Engineer: A lone isoleucine stands out among the polar and charged residues of this site, on a DUF7344 domain-containing protein from Natronococcus. The target sequence is: MSDEVSRALSRALRRQVLSTLLEHEDGIDLDSLADENPVVASQWEQNQIELYHSHLPKLDDLGFIHWKPETQRIERGERFDEIRAVLDTPDVGDDDSFSSPTSLVFP

The starting design, a 75-residue minibinder, is: NPPPRRRRRRFLRRLIEYYIRILRIKLKKKPSKEMEMYYDYLEKVLEKLDRGEISEDEIEDYENILEFIGRFLAN

Backbone model:
């Protein structure tokens, strides 16, 4: 797992964006992402600030998504398969050697 | 070279306090939902900083957000 994948997955909001995109081959807009994702919706005003001004631009710069702030559109980027590979790996709970947030599942 | 992480946190906190002060002044003159959102957000980040609840991975995100808020307040 590359440093860039680890950075992408280091924040809960970035993980929620990417995991929701696993279910949306054609992409999703930001309001619909919030509707589907209780973590995103729970402090929506604050999460919007972070998504707009850091998380979505960062994921776009890394190539994991395409972010179009004018239309609030989020689509899979050219490197999305690298994220899919990590998120589809079962977290069996024996090892949290990833710098990935999935280590939060185990003590 | 980025500055030591303790200096980044100290600078971040000072900048947040500064923007909170500006936002409070502007909000007394004119109600604004957007400015209230930034004010409430910054207050919560300041609380997390003071409790030591901000990780290294979060600092860059807050710096990006503060850069935007600073540009917003300059207009």
């Amino acid at each position: 797992m590359s440093d860039e994948v680890s950075r992408a997955l280091s924040r809960a909001l970035r993980r929620q964006v990417l995991s929701t995109l696993l279910e949306h081959e054609d992409g999703i807009d930001l309001d619909s992402l919030a509707d589907e994702n209780p973590v995103v919706a729970s402090q929506w005003e604050q999460n919007q600030i972070e998504l707009y001004h850091s998380h979505l631009p960062k994921l776009d710069d890394l190539g994991f998504i395409h972010w179009k702030p004018e239309t609030q559109r989020i689509e899979r980027g050219e490197r999305f398969d690298e994220i899919r590979a990590v998120l589809d790996t079962p977290d069996v709970g024996d090892d949290d050697s990833f710098s990935s947030p999935t280590s939060l599942v185990f003590p | 070279n980025p500055p030591p992480r303790r200096r980044r946190r100290r600078f971040l906190r000072r900048l947040i306090e500064y923007y909170i002060r500006i936002l409070r002044i502007k909000l007394k003159k004119k109600p604004s939902k957007e400015m209230e959102m930034y004010y409430d957000y910054l207050e919560k980040v300041l609380e997390k900083l003071d409790r030591g609840e901000i990780s290294e991975d979060e600092i860059e995100d807050y710096e990006n957000i503060l850069e935007f808020i600073g540009r917003f307040l300059a207009n």

How do they meet?

Analyst: All structures and outcomes here are computed, and none is measured. The isoleucine is the target's Ile49, against which the binder's second helix lays Met37, Tyr38 and Tyr41. The binder's third helix runs past target Glu50, His53 and Ser54 and presents acidic side chains to a basic patch that includes Arg11, Arg14 and Lys58.

Engineer: Each step builds on the best design so far, the incumbent. What does E60W/N64Q do?

Analyst: It is predicted to be damaging. In the third helix, binder Glu60 forms salt bridges with target Arg7 and Lys58. Tryptophan lies against these and Arg14, with a backbone hydrogen bond to Lys58, but offers no charge. Gln64 touches target Ser54 and Lys58 without the hydrogen bond Asn64 makes to Ser54. The added packing seems a poor trade for those polar bonds.

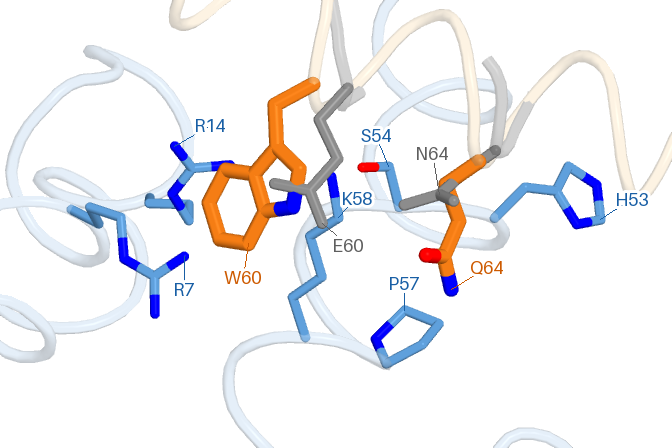
E60W/N64Q near target Arg7, Arg14, Ser54 and Lys58, with old side chains gray, new ones orange and target residues blue. Only one of the repeated predictions is pictured each time, with dashes for its possible hydrogen bonds; the description keeps to bonds found in a majority of the models.

Engineer: What about R7E/R9K?

Analyst: The pair is predicted to be strongly advantageous and becomes the incumbent. Both positions lie in the binder's first helix, and neither has a steady target contact before or after. Easing repulsion in that arginine-rich stretch might help the fold, but the contacts don't explain the gain.

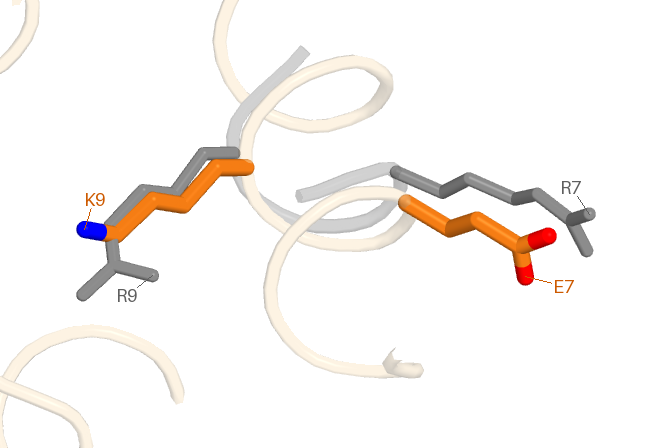
R7E/R9K, with no target residue close enough to draw.

Engineer: And M37S/D61E?

Analyst: That is predicted to be severely damaging, with no reliable placement of the binder. In the incumbent, Met37 covers target Glu45 and Ile49, a job serine is probably too small for. Binder Asp61 forms salt bridges with target Arg11, Arg14 and Lys58, hydrogen-bonds to Ser54 and rests against His55. Glutamate keeps the charge, but its extra carbon may overshoot that network. Either swap could be responsible.

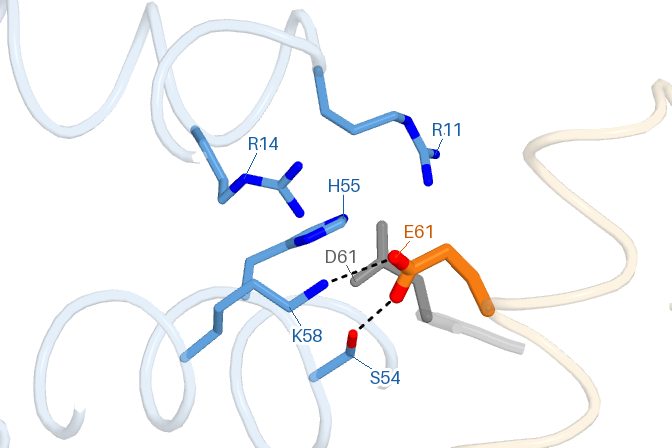
D61E among target Arg11, Arg14, Ser54, His55 and Lys58.

Engineer: How does D40N/K44N fare?

Analyst: It is predicted to be advantageous, so it carries forward. At the edge of the interface, in the second helix, binder Asp40 grazes target Gln46, and Lys44 grazes Gln43 and Gln46. Both asparagines merely brush Gln46. Neutral amides may suit this glutamine-lined rim, though no new bond accounts for the result.

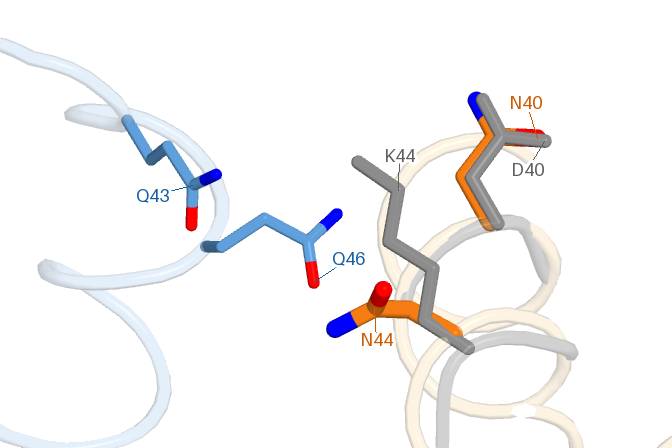
D40N/K44N beside target Gln43 and Gln46.

Engineer: What comes of E17I/E58D/I65V?

Analyst: These are predicted to be tolerated, about level with the incumbent, which stays. Binder position 17 has no steady target contact either way. Asp58 keeps Glu58's contact with target Arg11 and adds a salt bridge. Ile65 lies against target Glu50, His53 and Ser54, whereas the smaller valine reaches only Glu50. Binder Asp57 also leaves target Ser10, so gains and losses may cancel.

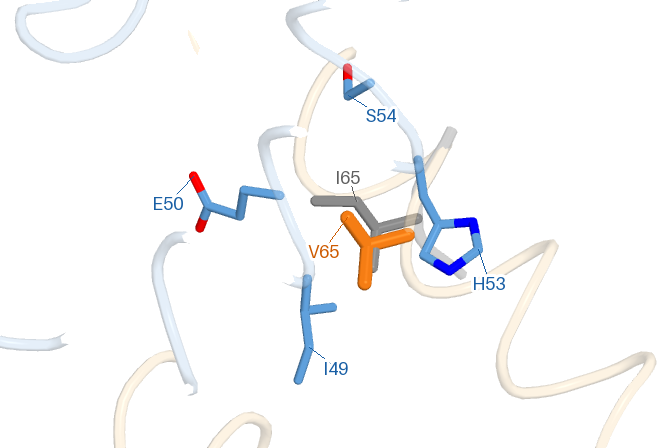
I65V near target Ile49, Glu50, His53 and Ser54.

Engineer: What happens with Y41F/D57P/E60I?

Analyst: The trio is predicted to be highly damaging, and the modelled complex becomes uncertain. Binder Tyr41 lies across target Gln46, Ile49 and Glu50 and hydrogen-bonds to Glu50, but phenylalanine lacks its hydroxyl. Isoleucine cannot keep Glu60's salt bridge to target Lys58. Proline replaces Asp57, which touches target Ser10, and could disturb the third helix. The causes can't be separated.

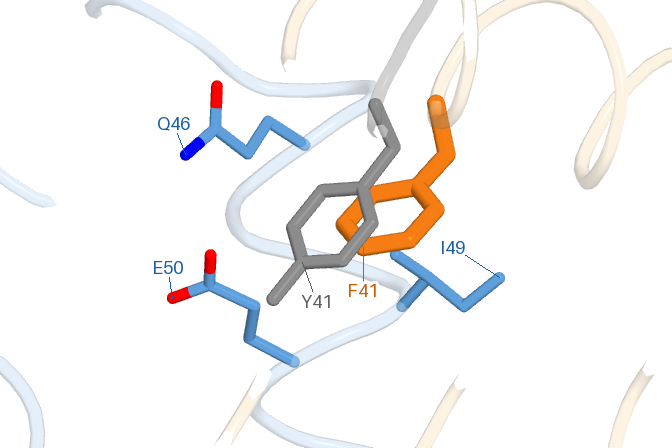
Y41F beside target Gln46, Ile49 and Glu50.

Engineer: And M37Y/N64A?

Analyst: It is predicted to be very damaging. Binder Tyr37 keeps methionine's contact with target Glu45 but misses Ile49, perhaps because a rigid ring adapts less readily. Ala64 cannot make the side-chain hydrogen bond to target Ser54 and only skims it and His53. Binder Ile65 also slips off His53, so both helices lose contact.

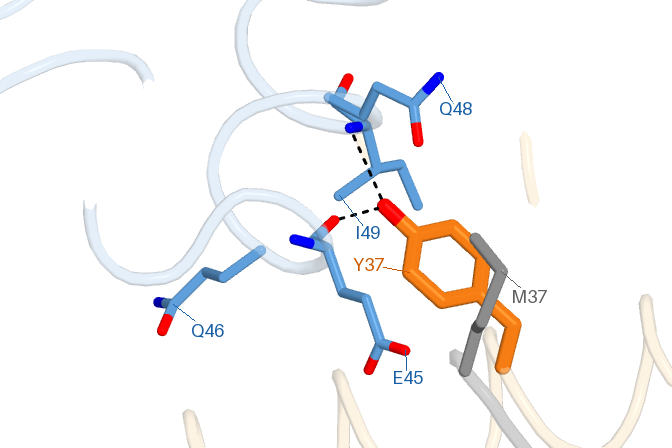
M37Y near target Glu45, Gln46, Gln48 and Ile49.

Engineer: Where does Y41Q/D57T/I65R land?

Analyst: It is predicted to be heavily damaging, leaving no dependable binding geometry. Glutamine can donate a hydrogen bond, but lacks the ring that binder Tyr41 spreads over target Ile49. Thr57 removes an acid near the basic patch, and Arg65 puts a long, charged chain where isoleucine nestles against target Glu50, His53 and Ser54. Lost nonpolar packing is a plausible cause.

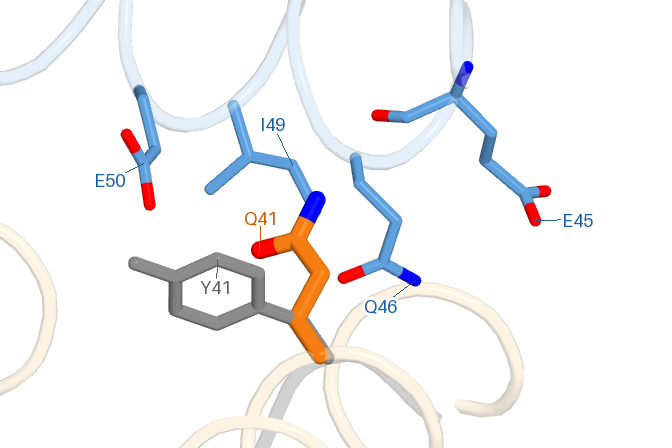
Y41Q laid onto the earlier design's pose, near target Glu45, Gln46, Ile49 and Glu50.

Engineer: What of Y38R/D57N/Y62R?

Analyst: This too is predicted to be severely damaging, and the binder's position is unresolved. In the incumbent, Tyr38 leans on target Ile49, Asp57 meets Ser10, and Tyr62 lightly touches Arg11 and Glu50. The swaps remove aromatic surface and make the binder more positive, which may sit badly with both Ile49 and the basic patch.

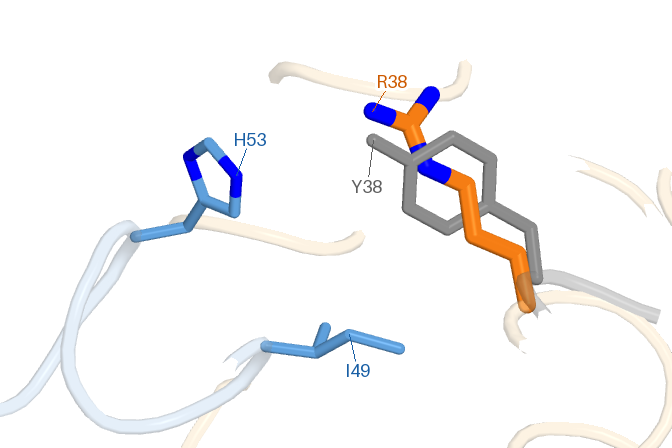
Y38R laid onto the earlier design's pose, near target Ile49 and His53.

Engineer: How about Y41M/N44D/I65M?

Analyst: The set is predicted to be strongly damaging, with no trustworthy docking. Methionine has neither binder Tyr41's ring nor a donor for target Glu50. Met65 replaces a compact, branched side chain with a flexible one, and Asp44 adds charge where asparagine brushes target Gln46. Being hydrophobic may not be enough at 41 and 65.

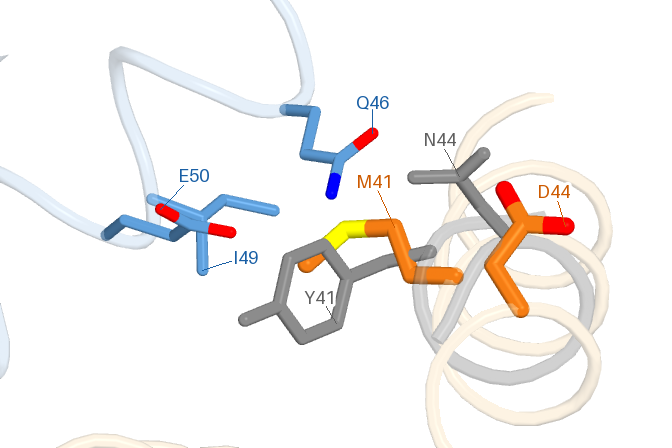
Y41M/N44D beside target Gln46, Ile49 and Glu50.

Engineer: And S55V/I65L?

Analyst: It is predicted to be very damaging. Binder position 55, in a loop, has no steady target contact with either residue. Leu65 keeps isoleucine's partners and adds target Ile49, while binder Tyr38 gains a hydrogen bond to His53 and binder Glu58 a salt bridge to Arg11. However, binder Asp61 and Asn64 both lose their hydrogen bonds to target Ser54, which may matter more than the additions.

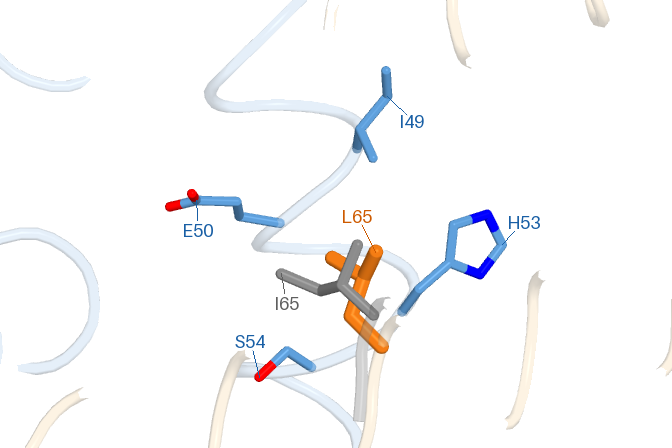
I65L against target Ile49, Glu50, His53 and Ser54.

Engineer: What does R5I/I65V/E67D give?

Analyst: This combination is predicted to be advantageous and becomes the incumbent. Binder Val65 gives up isoleucine's contacts with target His53 and Ser54 and sits against Ile49 and Glu50. Positions 5 and 67, in the first and third helices, have no steady target contact before or after. Valine's nonpolar tip may suit Ile49, but the earlier step containing I65V was only level, so it can't take sole credit.

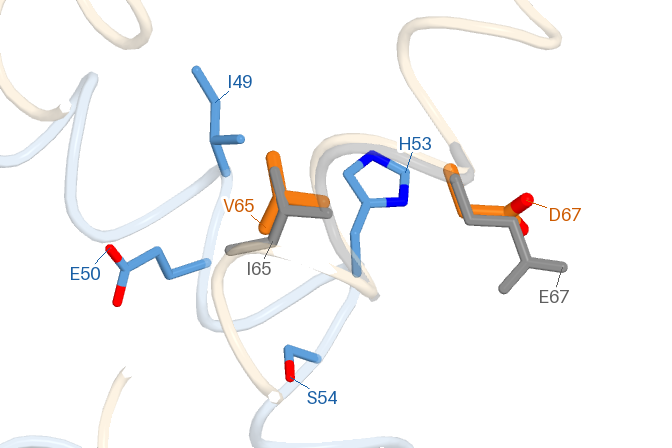
I65V/E67D, with target Ile49, Glu50, His53 and Ser54.

Engineer: What about N64R/V65I?

Analyst: The pair is predicted to be damaging. Binder Arg64 forms a salt bridge with the target's own Asp61, but loses the hydrogen bond to Ser54 and brings positive charge close to target Lys58. Ile65 regains target His53 and Ser54 while leaving Ile49. Since isoleucine served in earlier incumbents, arginine is the likelier culprit, though it isn't isolated.

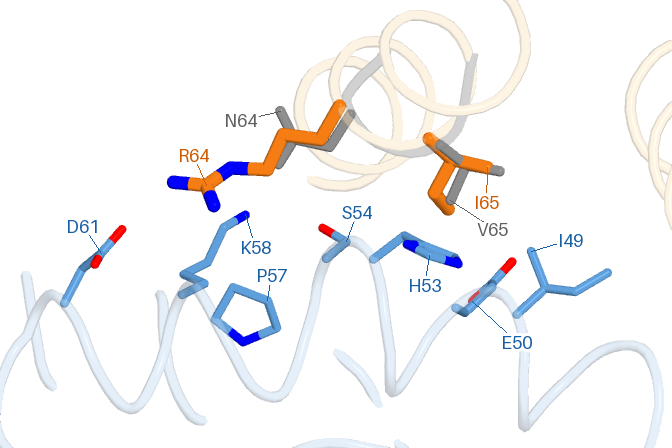
N64R/V65I near target Ile49, Glu50, His53, Ser54, Lys58 and Asp61.

Engineer: And D57N/E60K/N64G?

Analyst: These are predicted to be highly damaging. Binder Asn57 only grazes target Ser10 and Arg11, and Lys60 replaces the salt bridge to Lys58 with a glancing contact between like charges. Gly64 loses Ser54, just skims His53 and may loosen the helix. Binder Asn44 settles against target Gln46, apparently too little to compensate.

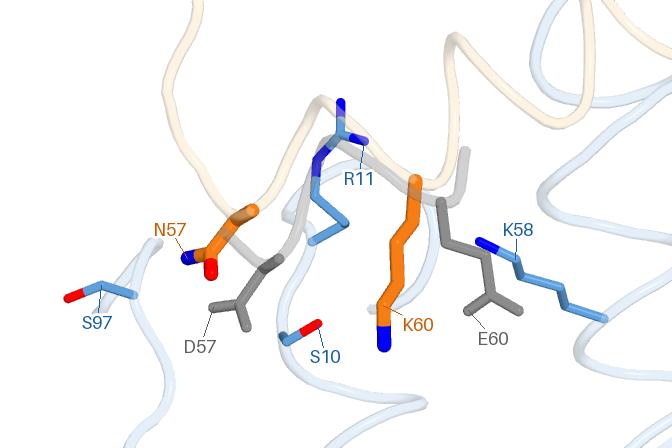
D57N/E60K near target Ser10, Arg11, Lys58 and Ser97.

Engineer: How does N44Q/V65M do?

Analyst: It is predicted to be strongly damaging. Binder Gln44 reaches far enough to hydrogen-bond to target Gln46. Met65 keeps Ile49 but trades Glu50 for His53, and binder Asn64 no longer fits snugly against Ser54. As with leucine, a side chain that doesn't branch next to the backbone may seat this helix differently.

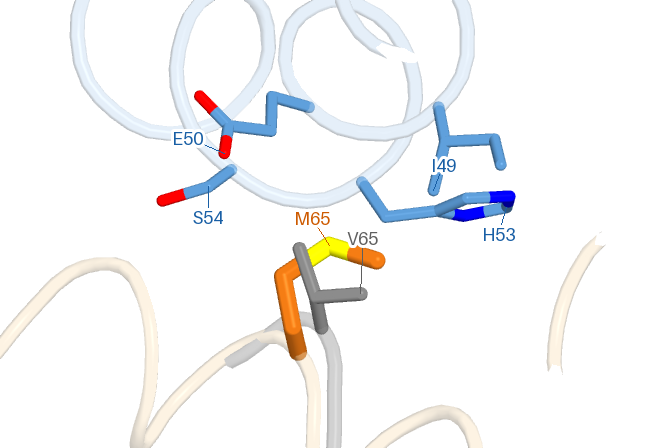
V65M near target Ile49, Glu50, His53 and Ser54.

Engineer: What happens with Y41W/E58I/Y62F?

Analyst: It is predicted to be damaging. Binder Trp41 preserves tyrosine's packing on target Gln46, Ile49 and Glu50 and the hydrogen bond to Glu50, presumably through its ring NH. Phe62 sits closer to Glu50 than tyrosine does. Ile58 still touches target Arg11, but without glutamate's opposite charge. That might be the cost, though the contacts show no clear loss.

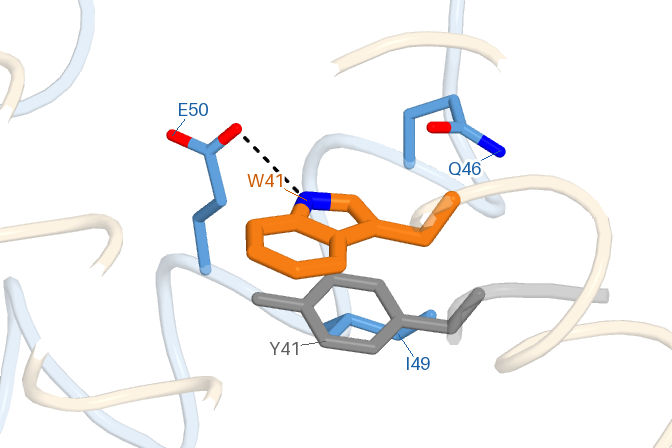
Y41W against target Gln46, Ile49 and Glu50.

Engineer: And Y41D/N64E?

Analyst: The pair is predicted to be severely damaging, with no convincing arrangement of the complex. Aspartate removes binder Tyr41's ring and would face target Glu50 with a like charge. Glutamate replaces Asn64's amide with a longer, charged group that may not keep the bond to target Ser54.

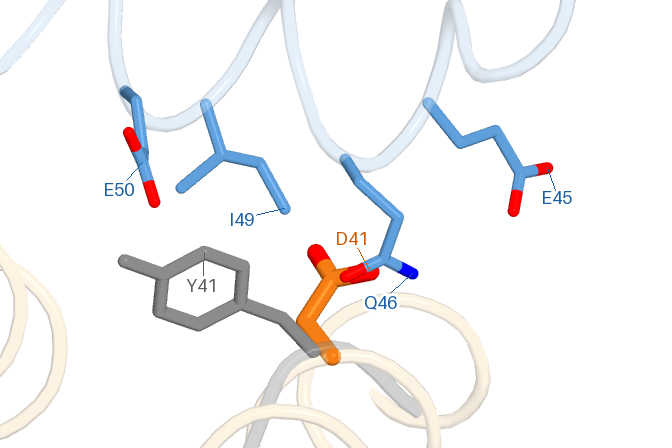
Y41D laid onto the earlier design's pose, near target Glu45, Gln46, Ile49 and Glu50.

Engineer: Which design comes out best?

Analyst: The one carrying R5I/R7E/R9K/D40N/K44N/I65V/E67D, which is predicted to be far better than the start and has a confidently modelled interface. Its sequence is: NPPPIRERKRFLRRLIEYYIRILRIKLKKKPSKEMEMYYNYLENVLEKLDRGEISEDEIEDYENVLDFIGRFLAN

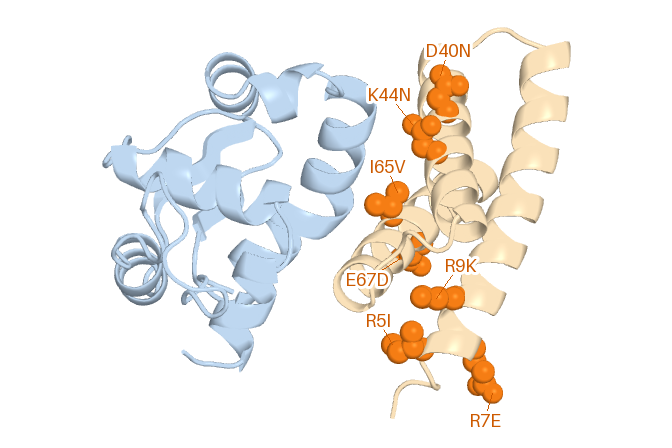
The whole final complex, with the target pale blue, the binder pale orange and side chains that differ from the start as orange spheres.

Engineer: So what does this target want from a binder?

Analyst: The predictions favor nonpolar cover for target Ile49, from binder Met37, Tyr38, Tyr41 and a compact, beta-branched residue at 65, with Phe68 against His53. Position 41 seems to need an aromatic ring that can also donate a hydrogen bond to Glu50. The basic patch favors acids, with binder Asp61 at its center, Glu60 facing Lys58, and Asp57 and Glu58 alongside. Target Ser54 favors short hydrogen-bonding partners, binder Asp61 and Asn64, while the rim at 40 and 44 accepts asparagines.

Every step swaps several residues, so these preferences are inferences, and the largest gain arises away from the interface. With that caution, the predictions argue against positive charge facing the basic patch, leucine or methionine at 65, losing the ring or donor at 41, and extra contacts bought at the expense of the hydrogen bonds to target Ser54.